# A nanobody against the bromodomain of yeast Bromodomain-containing factor 1

An asparagine is the hallmark of the pocket in which bromodomains recognize acetylated lysine. Our target is a bromodomain of Bromodomain-containing factor 1 from Saccharomyces cerevisiae, and our binder is a nanobody. The structures and binding effects described here, however plausible, are computed rather than measured.

Target: PQNPIPKHQQKHALLAIKAVKRLKDARPFLQPVDPVKLDIPFYFNYIKRPMDLSTIERKLNVGAYEVPEQITEDFNLMVNNSIKFNGPNAGISQMARNIQASFEKHMLNM

Starting binder: DVQLVESGGGLVQAGGSLRLSCAASGFSISDYPMYWGRQAPGKGREWVSGINVIEGITAYASSVKGRFTISRDNAKNTLYLQMNNLKPEDTALYYCAKLDSTGYITTYWGQGTQVTVSS

Modelled complex:
Amino acid sequence: PQNPIPKHQQKHALLAIKAVKRLKDARPFLQPVDPVKLDIPFYFNYIKRPMDLSTIERKLNVGAYEVPEQITEDFNLMVNNSIKFNGPNAGISQMARNIQASFEKHMLNM
Amino acid sequence: DVQLVESGGGLVQAGGSLRLSCAASGFSISDYPMYWGRQAPGKGREWVSGINVIEGITAYASSVKGRFTISRDNAKNTLYLQMNNLKPEDTALYYCAKLDSTGYITTYWGQGTQVTVSS
């Protein structure tokens, strides 16, 4: 993008993502879903825009975001993908909501 | 105990129809993603169709789209697959499955029901 977020906001957001990645509940979201490894080859029949914490971090590092709201949109996409694929009451979906709450707290301190 | 019992298979001529049933016990089918898969002789397992927890979210393999319809009856705790315009290549053991994502993704399978489509 032509107008990446200011460096201080980029640094803050990156620290937030790194803090979230240390959480126990972040484990399923550290890397892109691998449908072959997980034996769910139909994952992409449901999920058209996959998202995960490593992809968000990469996008931050290469300046792909123009406003902080875009980072939150990708985080919410990751959470909503879990809810859509697994169901709202699945254990993985609760883990997604837990890390979303942590991310939101870090971003409020921005 | 989770139990999935498929029924409704049989021998049918090409162009015909069958409706498969999967009676579930030990859990509510409305709470978990459910799907049908099949395994033809000498081939690996193929996902056929799924229905998710959120009402109205269904998906189909390209080979069956437009011919097969997945549905469920929550009151009977039963998953269905309506199969129309059957072809010999649909011949397979059909099984239903429950996807459980409590910790990491686990799949529970039924024993299957045989569908044989004669040409």
């Amino acid at each position: 993008p032509q107008n990446p977020i200011p460096k201080h906001q980029q640094k803050h957001a990156l620290l937030a993502i790194k803090a979230v990645k240390r959480l126990k509940d972040a484990r399923p979201f550290l890397q892109p879903v691998d449908p072959v490894k997980l034996d769910i080859p139909f994952y992409f029949n449901y999920i058209k825009r996959p998202m995960d914490l490593s992809t968000i971090e990469r996008k931050l590092n290469v300046g792909a975001y123009e406003v902080p709201e875009q980072i939150t949109e990708d985080f919410n996409l990751m959470v909503n993908n879990s809810i859509k694929f697994n169901g709202p009451n699945a254990g993985i979906s609760q883990m997604a909501r837990n890390i979303q709450a942590s991310f939101e707290k870090h971003m409020l301190n921005m | 105990d989770v139990q999935l019992v498929e029924s409704g298979g049989g021998l049918v001529q090409a162009g015909g129809s069958l409706r498969l049933s999967c009676a579930a016990s030990g859990f509510s089918i409305s709470d978990y993603p459910m799907y049908w898969g099949r395994q033809a002789p000498g081939k690996g397992r193929e996902w056929v169709s799924g229905i998710n927890v959120i009402e109205g979210i269904t998906a189909y393999a390209s080979s069956v789209k437009g011919r097969f319809t997945i549905s469920r009856d929550n009151a009977k705790n039963t998953l269905y697959l309506q199969m129309n315009n059957l072809k010999p290549e649909d011949t397979a053991l059909y099984y239903c499955a429950k996807l459980d994502s409590t910790g990491y993704i686990t799949t529970y399978w039924g024993q299957g029901t045989q569908v044989t489509v004669s040409s």

Numbering runs sequentially along each chain, without an antibody scheme. The target's asparagine, Asn86, meets binder Pro33 in CDR1 and Ser101 in CDR3, while CDR2 lies along target Tyr46. Each mutant is made from, and compared with, the current lead, initially the starting binder.

## The CDR2 strand and the CDR3 loop

Once I51V/N52F/I105N is considered, binding is expected to fall sharply. In CDR2, Asn52 originally rests on target Tyr46 and hydrogen-bonds to the backbone of target Lys84 and Phe85, while CDR3's Ile105 meets target Ile40. The mutant has no reliable pose. Phenylalanine cannot supply those polar bonds, although any of the replacements could be responsible.

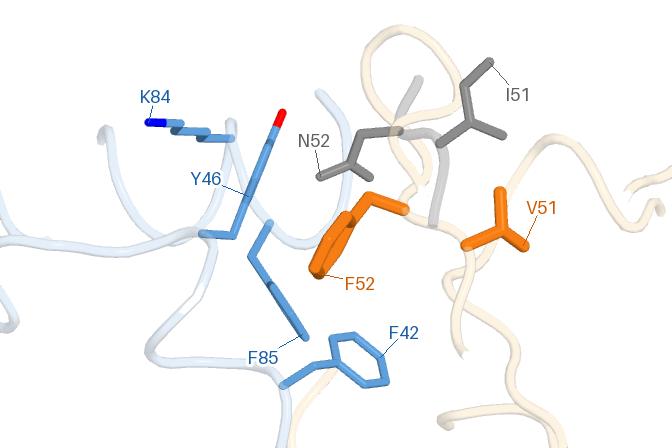
N52F/I51V near target Tyr46, Lys84 and Phe85, with old side chains gray, new ones orange and target residues blue. Each close-up shows one of several predicted models, with close polar atoms joined by dashes; the text goes by what most predictions agree on, which may be fewer bonds.

Our model estimates that G50L/I51L/T102R greatly diminishes binding. Binder Gly50 makes a backbone hydrogen bond to target Tyr46, and binder Thr102 grazes target Gly91 and Ile92. Larger side chains may crowd these spots, but no dependable structure emerges to confirm it.

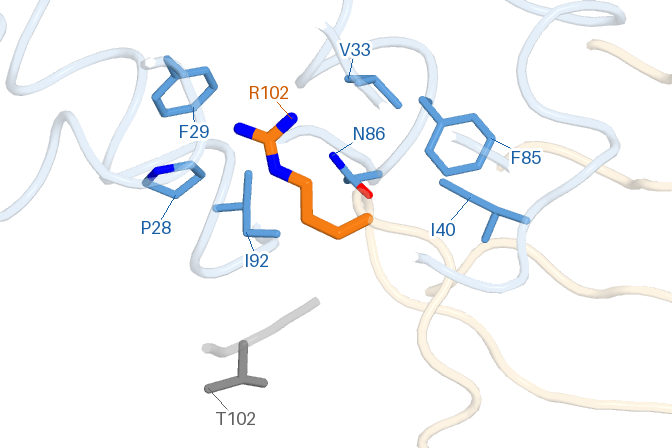
T102R laid onto the earlier design's pose, near target Pro28, Phe85, Asn86 and Ile92.

When it comes to T102S/G103P, predicted binding gets better. Both CDR3 positions previously only brush the target. Now Ser102 hydrogen-bonds to the backbone of target Gly91, and Pro103 lies against target Ile92 and Met95. Proline plausibly suits this hydrophobic patch while stiffening the loop. Although binder Asn52 loses its bond to target Phe85, this mutant becomes the current lead.

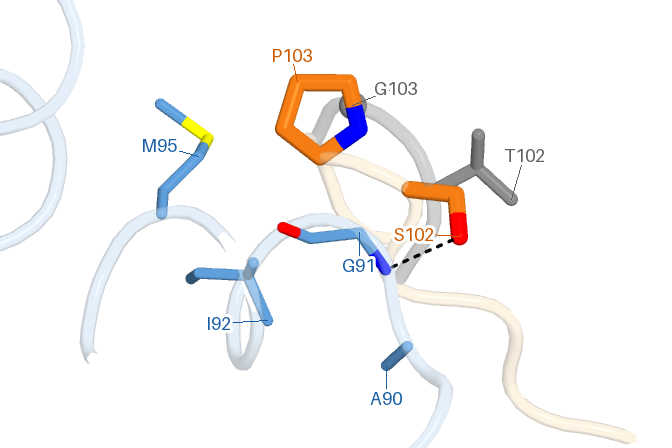
T102S/G103P beside target Gly91, Ile92 and Met95.

With I51L/A59V/S102L, binding is expected to decrease. In CDR2, Leu51 preserves a backbone bond to target Tyr46 and Val59 reaches target Asn45. However, binder Leu102 trades the hydrogen bond to target Gly91 for packing, binder Ser101 loses its backbone bonds, and binder Pro103 leaves target Met95. Loosening CDR3 probably outweighs the contacts gained elsewhere.

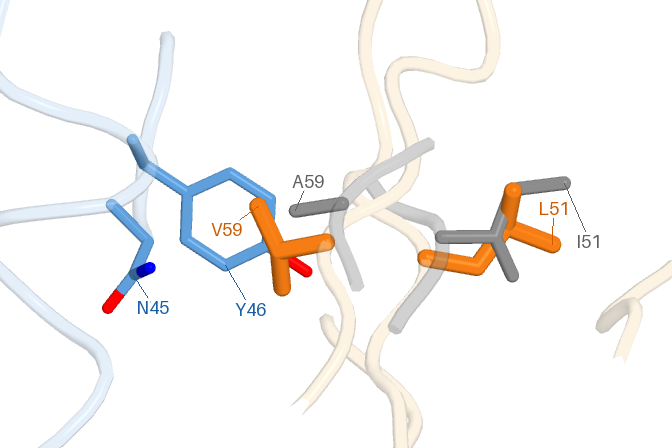
A59V/I51L beside target Asn45 and Tyr46.

## Around target Asn86 and Tyr46

Our model estimates that I51W/V53Q/S101V weakens binding severely. In the current lead, Val53 covers target Gly87 and Pro88, and Ser101 hydrogen-bonds to target Asn86. Valine lacks serine's hydroxyl and tryptophan adds considerable bulk, but without a credible pose the cause stays open.

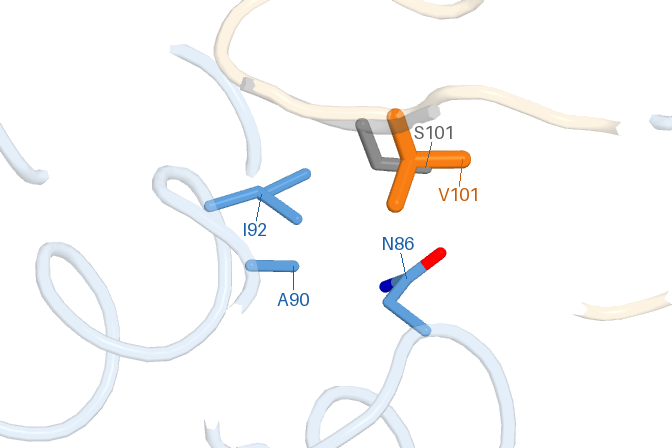
S101V beside target Asn86, Ala90 and Ile92.

As for Y35L/I51L/A59Q, modelled binding gets much worse. The mutant cannot be placed with confidence. It removes binder Tyr35's ring from target Phe42 and lengthens binder Ala59 beside target Tyr46, either of which could spoil the fit against these aromatics.

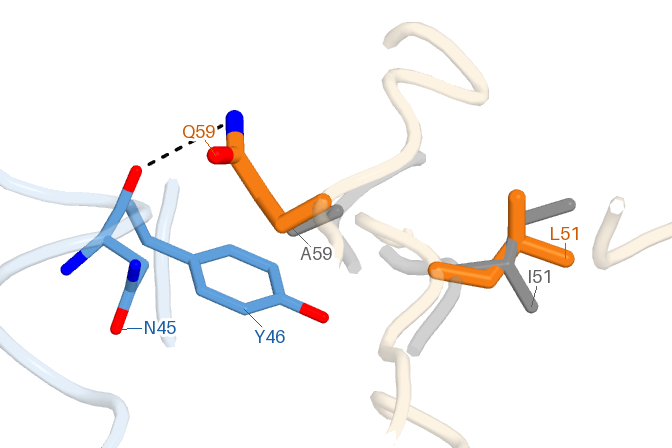
A59Q/I51L beside target Asn45 and Tyr46.

Once V53P/I54V/S101Q is considered, binding is expected to increase. In CDR2, Pro53 settles on target Phe85, Asn86 and Gly87, while Val54 takes over the contact with target Pro88. In CDR3, Gln101 keeps its packing and backbone bond with target Ile92 but gives up serine's bonds to target Asn86 and Gly91. A snugger CDR2 turn may pay for that loss. All three replacements carry forward.

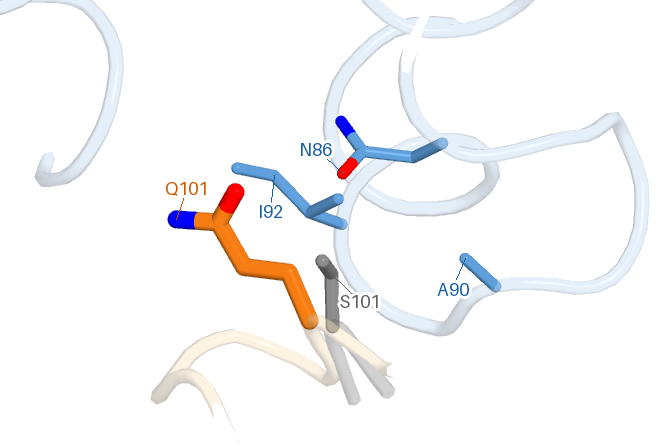
S101Q beside target Asn86, Ala90 and Ile92.

Our model estimates that Y32S/I51Y/I105Y greatly reduces binding. Binder Tyr32 only skims target Asn86, whereas binder Ile105 nestles against target Leu38 and Ile40. Tyrosine may fit poorly there or at binder position 51, though no trustworthy pose shows which replacement matters.

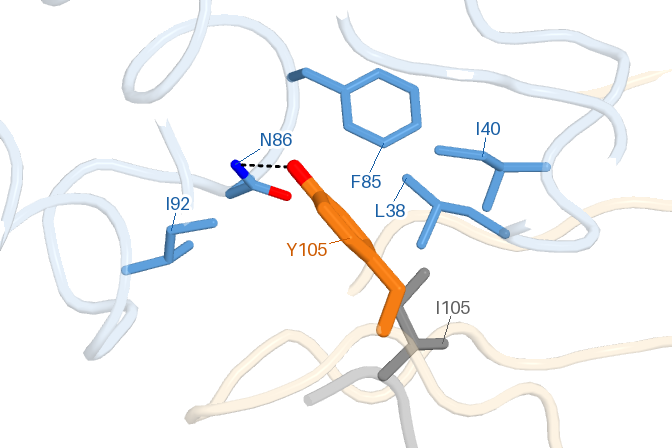
I105Y near target Leu38, Ile40 and Phe85.

## CDR1 and its neighbours

Now, when it comes to P33Y, predicted binding improves. Where the binder's proline touches target Asn86, tyrosine instead packs among target Phe42, Tyr46 and Phe85 and hydrogen-bonds to that Tyr46. This lone replacement earns the credit, probably because an aromatic ring with a polar tip complements the cluster. It joins the current lead.

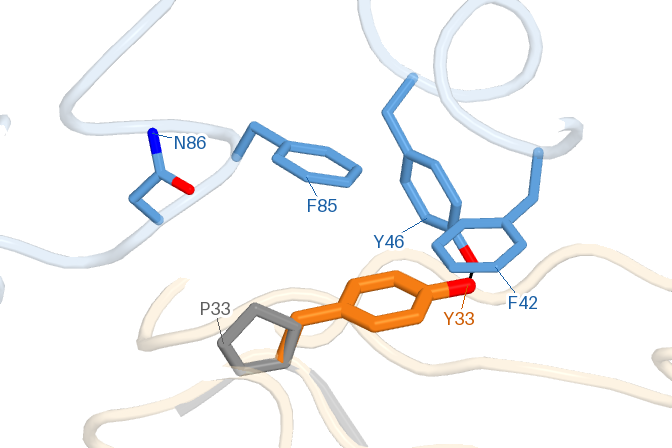
P33Y with target Phe42, Tyr46, Phe85 and Asn86.

With D31E/T58K/Y104T, binding is expected to rise. In the binder, Glu31 loses aspartate's hydrogen bond to target Asn89, position 58 still only grazes target Tyr46, and position 104 has no lasting contact before or after. Apart from renewed packing of binder Pro103 on target Ile92, the contacts do not explain the gain. All three replacements are kept.

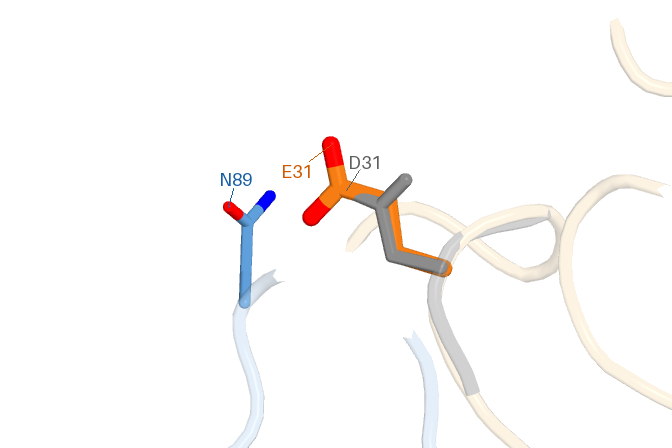
D31E beside target Asn89.

Our model estimates that Y33L/Q101S/P103G diminishes binding. Binder Leu33 still contacts the aromatic cluster but lacks the hydrogen bond to target Tyr46. In CDR3, Gly103 scarcely reaches target Ile92 and Met95, and Ser102 loses its bond to target Gly91. Binder Ser101 recovers its earlier hydrogen bonds, apparently without making up the difference.

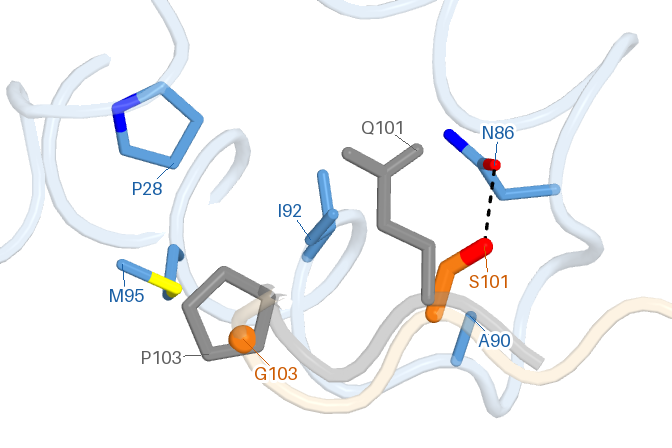
Q101S/P103G near target Asn86, Ile92 and Met95.

## The CDR2 turn

For N52R/I57Y/P103T, computed binding gets far worse. Binder Asn52 and Ile57 both lean on target Tyr46, and the asparagine also bonds to the backbone of target Lys84. No convincing pose remains. Added bulk here, or removal of the binder's proline from target Ile92 and Met95, could be the reason.

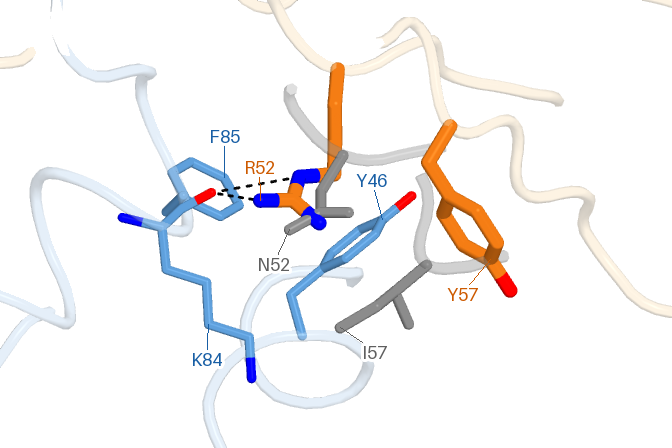
N52R/I57Y near target Tyr46, Lys84 and Phe85.

Once P53Y/Q101L is considered, binding is expected to drop steeply. Binder Pro53 fits against target Phe85, Asn86 and Gly87, and binder Gln101 holds target Ile92. Tyrosine may be too large for the turn, but the mutant's placement is uncertain and leucine may contribute.

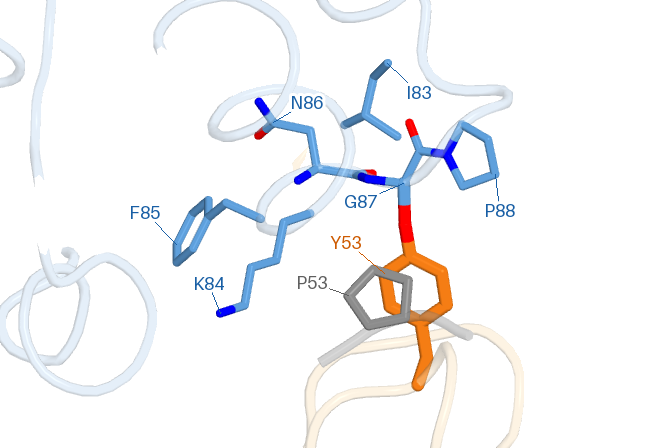
P53Y beside target Phe85, Asn86, Gly87 and Pro88.

Our model estimates that P53D alone greatly diminishes binding. Again there is no reliable pose, but here binder position 53 is isolated. Aspartate probably sacrifices proline's packing and rigidity while pressing a charge against a stretch of target backbone that offers little compensation.

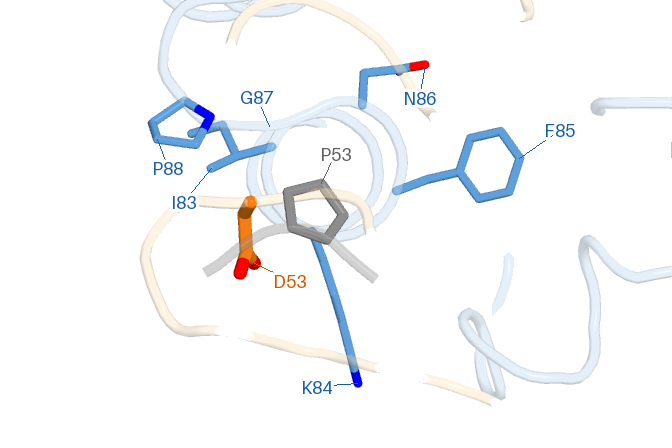
P53D beside target Phe85, Asn86, Gly87 and Pro88.

## The flanks at target Asn45 and Ile92

When it comes to A59R/S102Y/I105V, predicted binding gets much worse. Binder Arg59 bonds to the backbone of target Asn45, in place of alanine's backbone bond to target Tyr46. In CDR3, Tyr102 exchanges the bond to target Gly91 for packing against target Met95, Val105 loses target Ile40, and Gln101 releases target Ile92. The new contacts seem unable to offset a displaced loop.

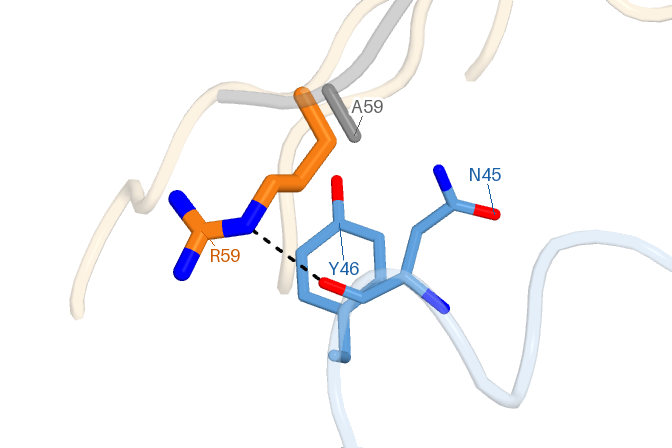
A59R beside target Asn45 and Tyr46.

With L99T/Q101L, binding is expected to decrease sharply. In CDR3, the shorter Thr99 all but loses target Phe42, and Leu101 shifts to target Phe85 and Asn86, abandoning the backbone bond to target Ile92. Binder Tyr33 also loses target Phe85, suggesting that leucine intrudes on its space.

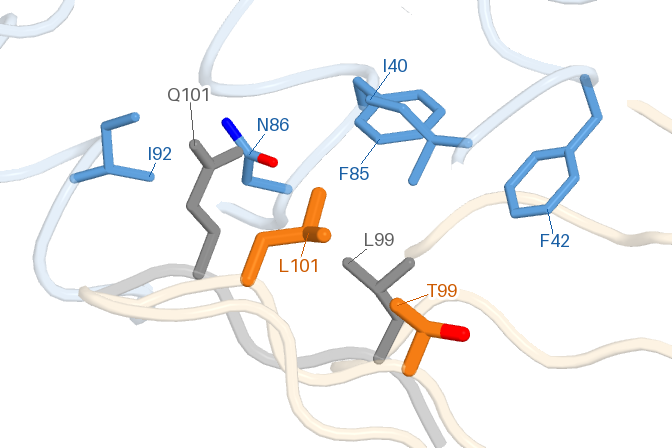
Q101L/L99T near target Phe42, Phe85, Asn86 and Ile92.

Our model estimates that E31I/A59R/S102A weakens binding greatly. Binder position 31 stays peripheral. Binder Arg59 again bonds to target Asn45, but now lies near the positive charge of target Lys48. In CDR3, Ala102 has no hydroxyl for target Gly91, Gln101 loses its bond to target Ile92, and Pro103 leaves target Met95. Repulsion and a looser loop may both contribute.

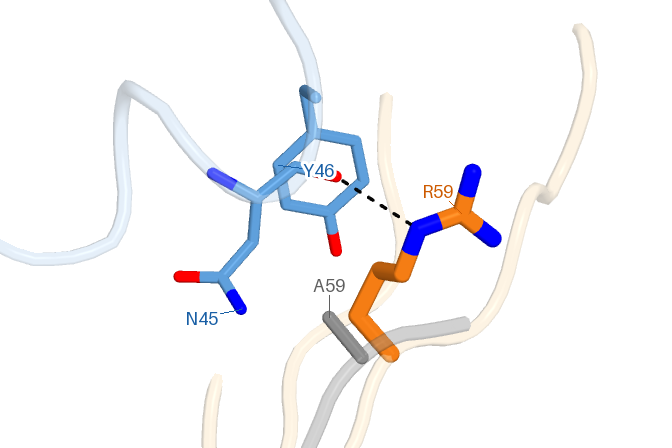
A59R with target Asn45 and Tyr46.

## The whole interface

The best design overall carries D31E/P33Y/V53P/I54V/T58K/S101Q/T102S/G103P/Y104T. It has a confidently modelled interface and is predicted to bind far better than the starting binder.

Final binder: DVQLVESGGGLVQAGGSLRLSCAASGFSISEYYMYWGRQAPGKGREWVSGINPVEGIKAYASSVKGRFTISRDNAKNTLYLQMNNLKPEDTALYYCAKLDQSPTITTYWGQGTQVTVSS

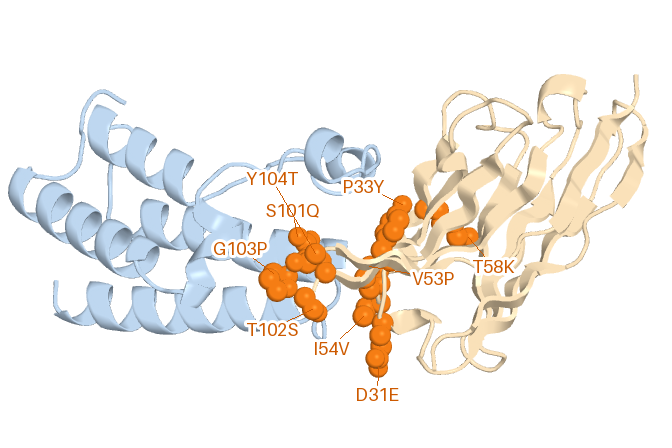
The final complex, with the target pale blue, the binder pale orange and side chains that differ from the start as orange spheres.

The predictions favor a binder that surrounds the target's aromatic cluster of Phe42, Tyr46 and Phe85. Binder Tyr33 has the clearest support, offering both a ring and a hydrogen bond. Binder Tyr35, Trp47 and Leu99 cover target Phe42, while CDR2's Gly50, Ile51 and Ala59 make backbone bonds to target Tyr46. In the CDR2 turn, the favored residues are a small polar Asn52 and a compact, uncharged Pro53.

In CDR3, the predictions favor a polar residue at 101 that keeps the backbone bond to target Ile92, a small hydroxyl-bearing serine at 102 for target Gly91, proline at 103 for target Ile92 and Met95, and isoleucine at 105 for target Leu38 and Ile40.

They disfavor aspartate at binder position 53. More tentatively, because these replacements come only in groups, they disfavor changing binder Ile51, adding bulk at 50, 52, 59 or 102, and placing valine or leucine at 101.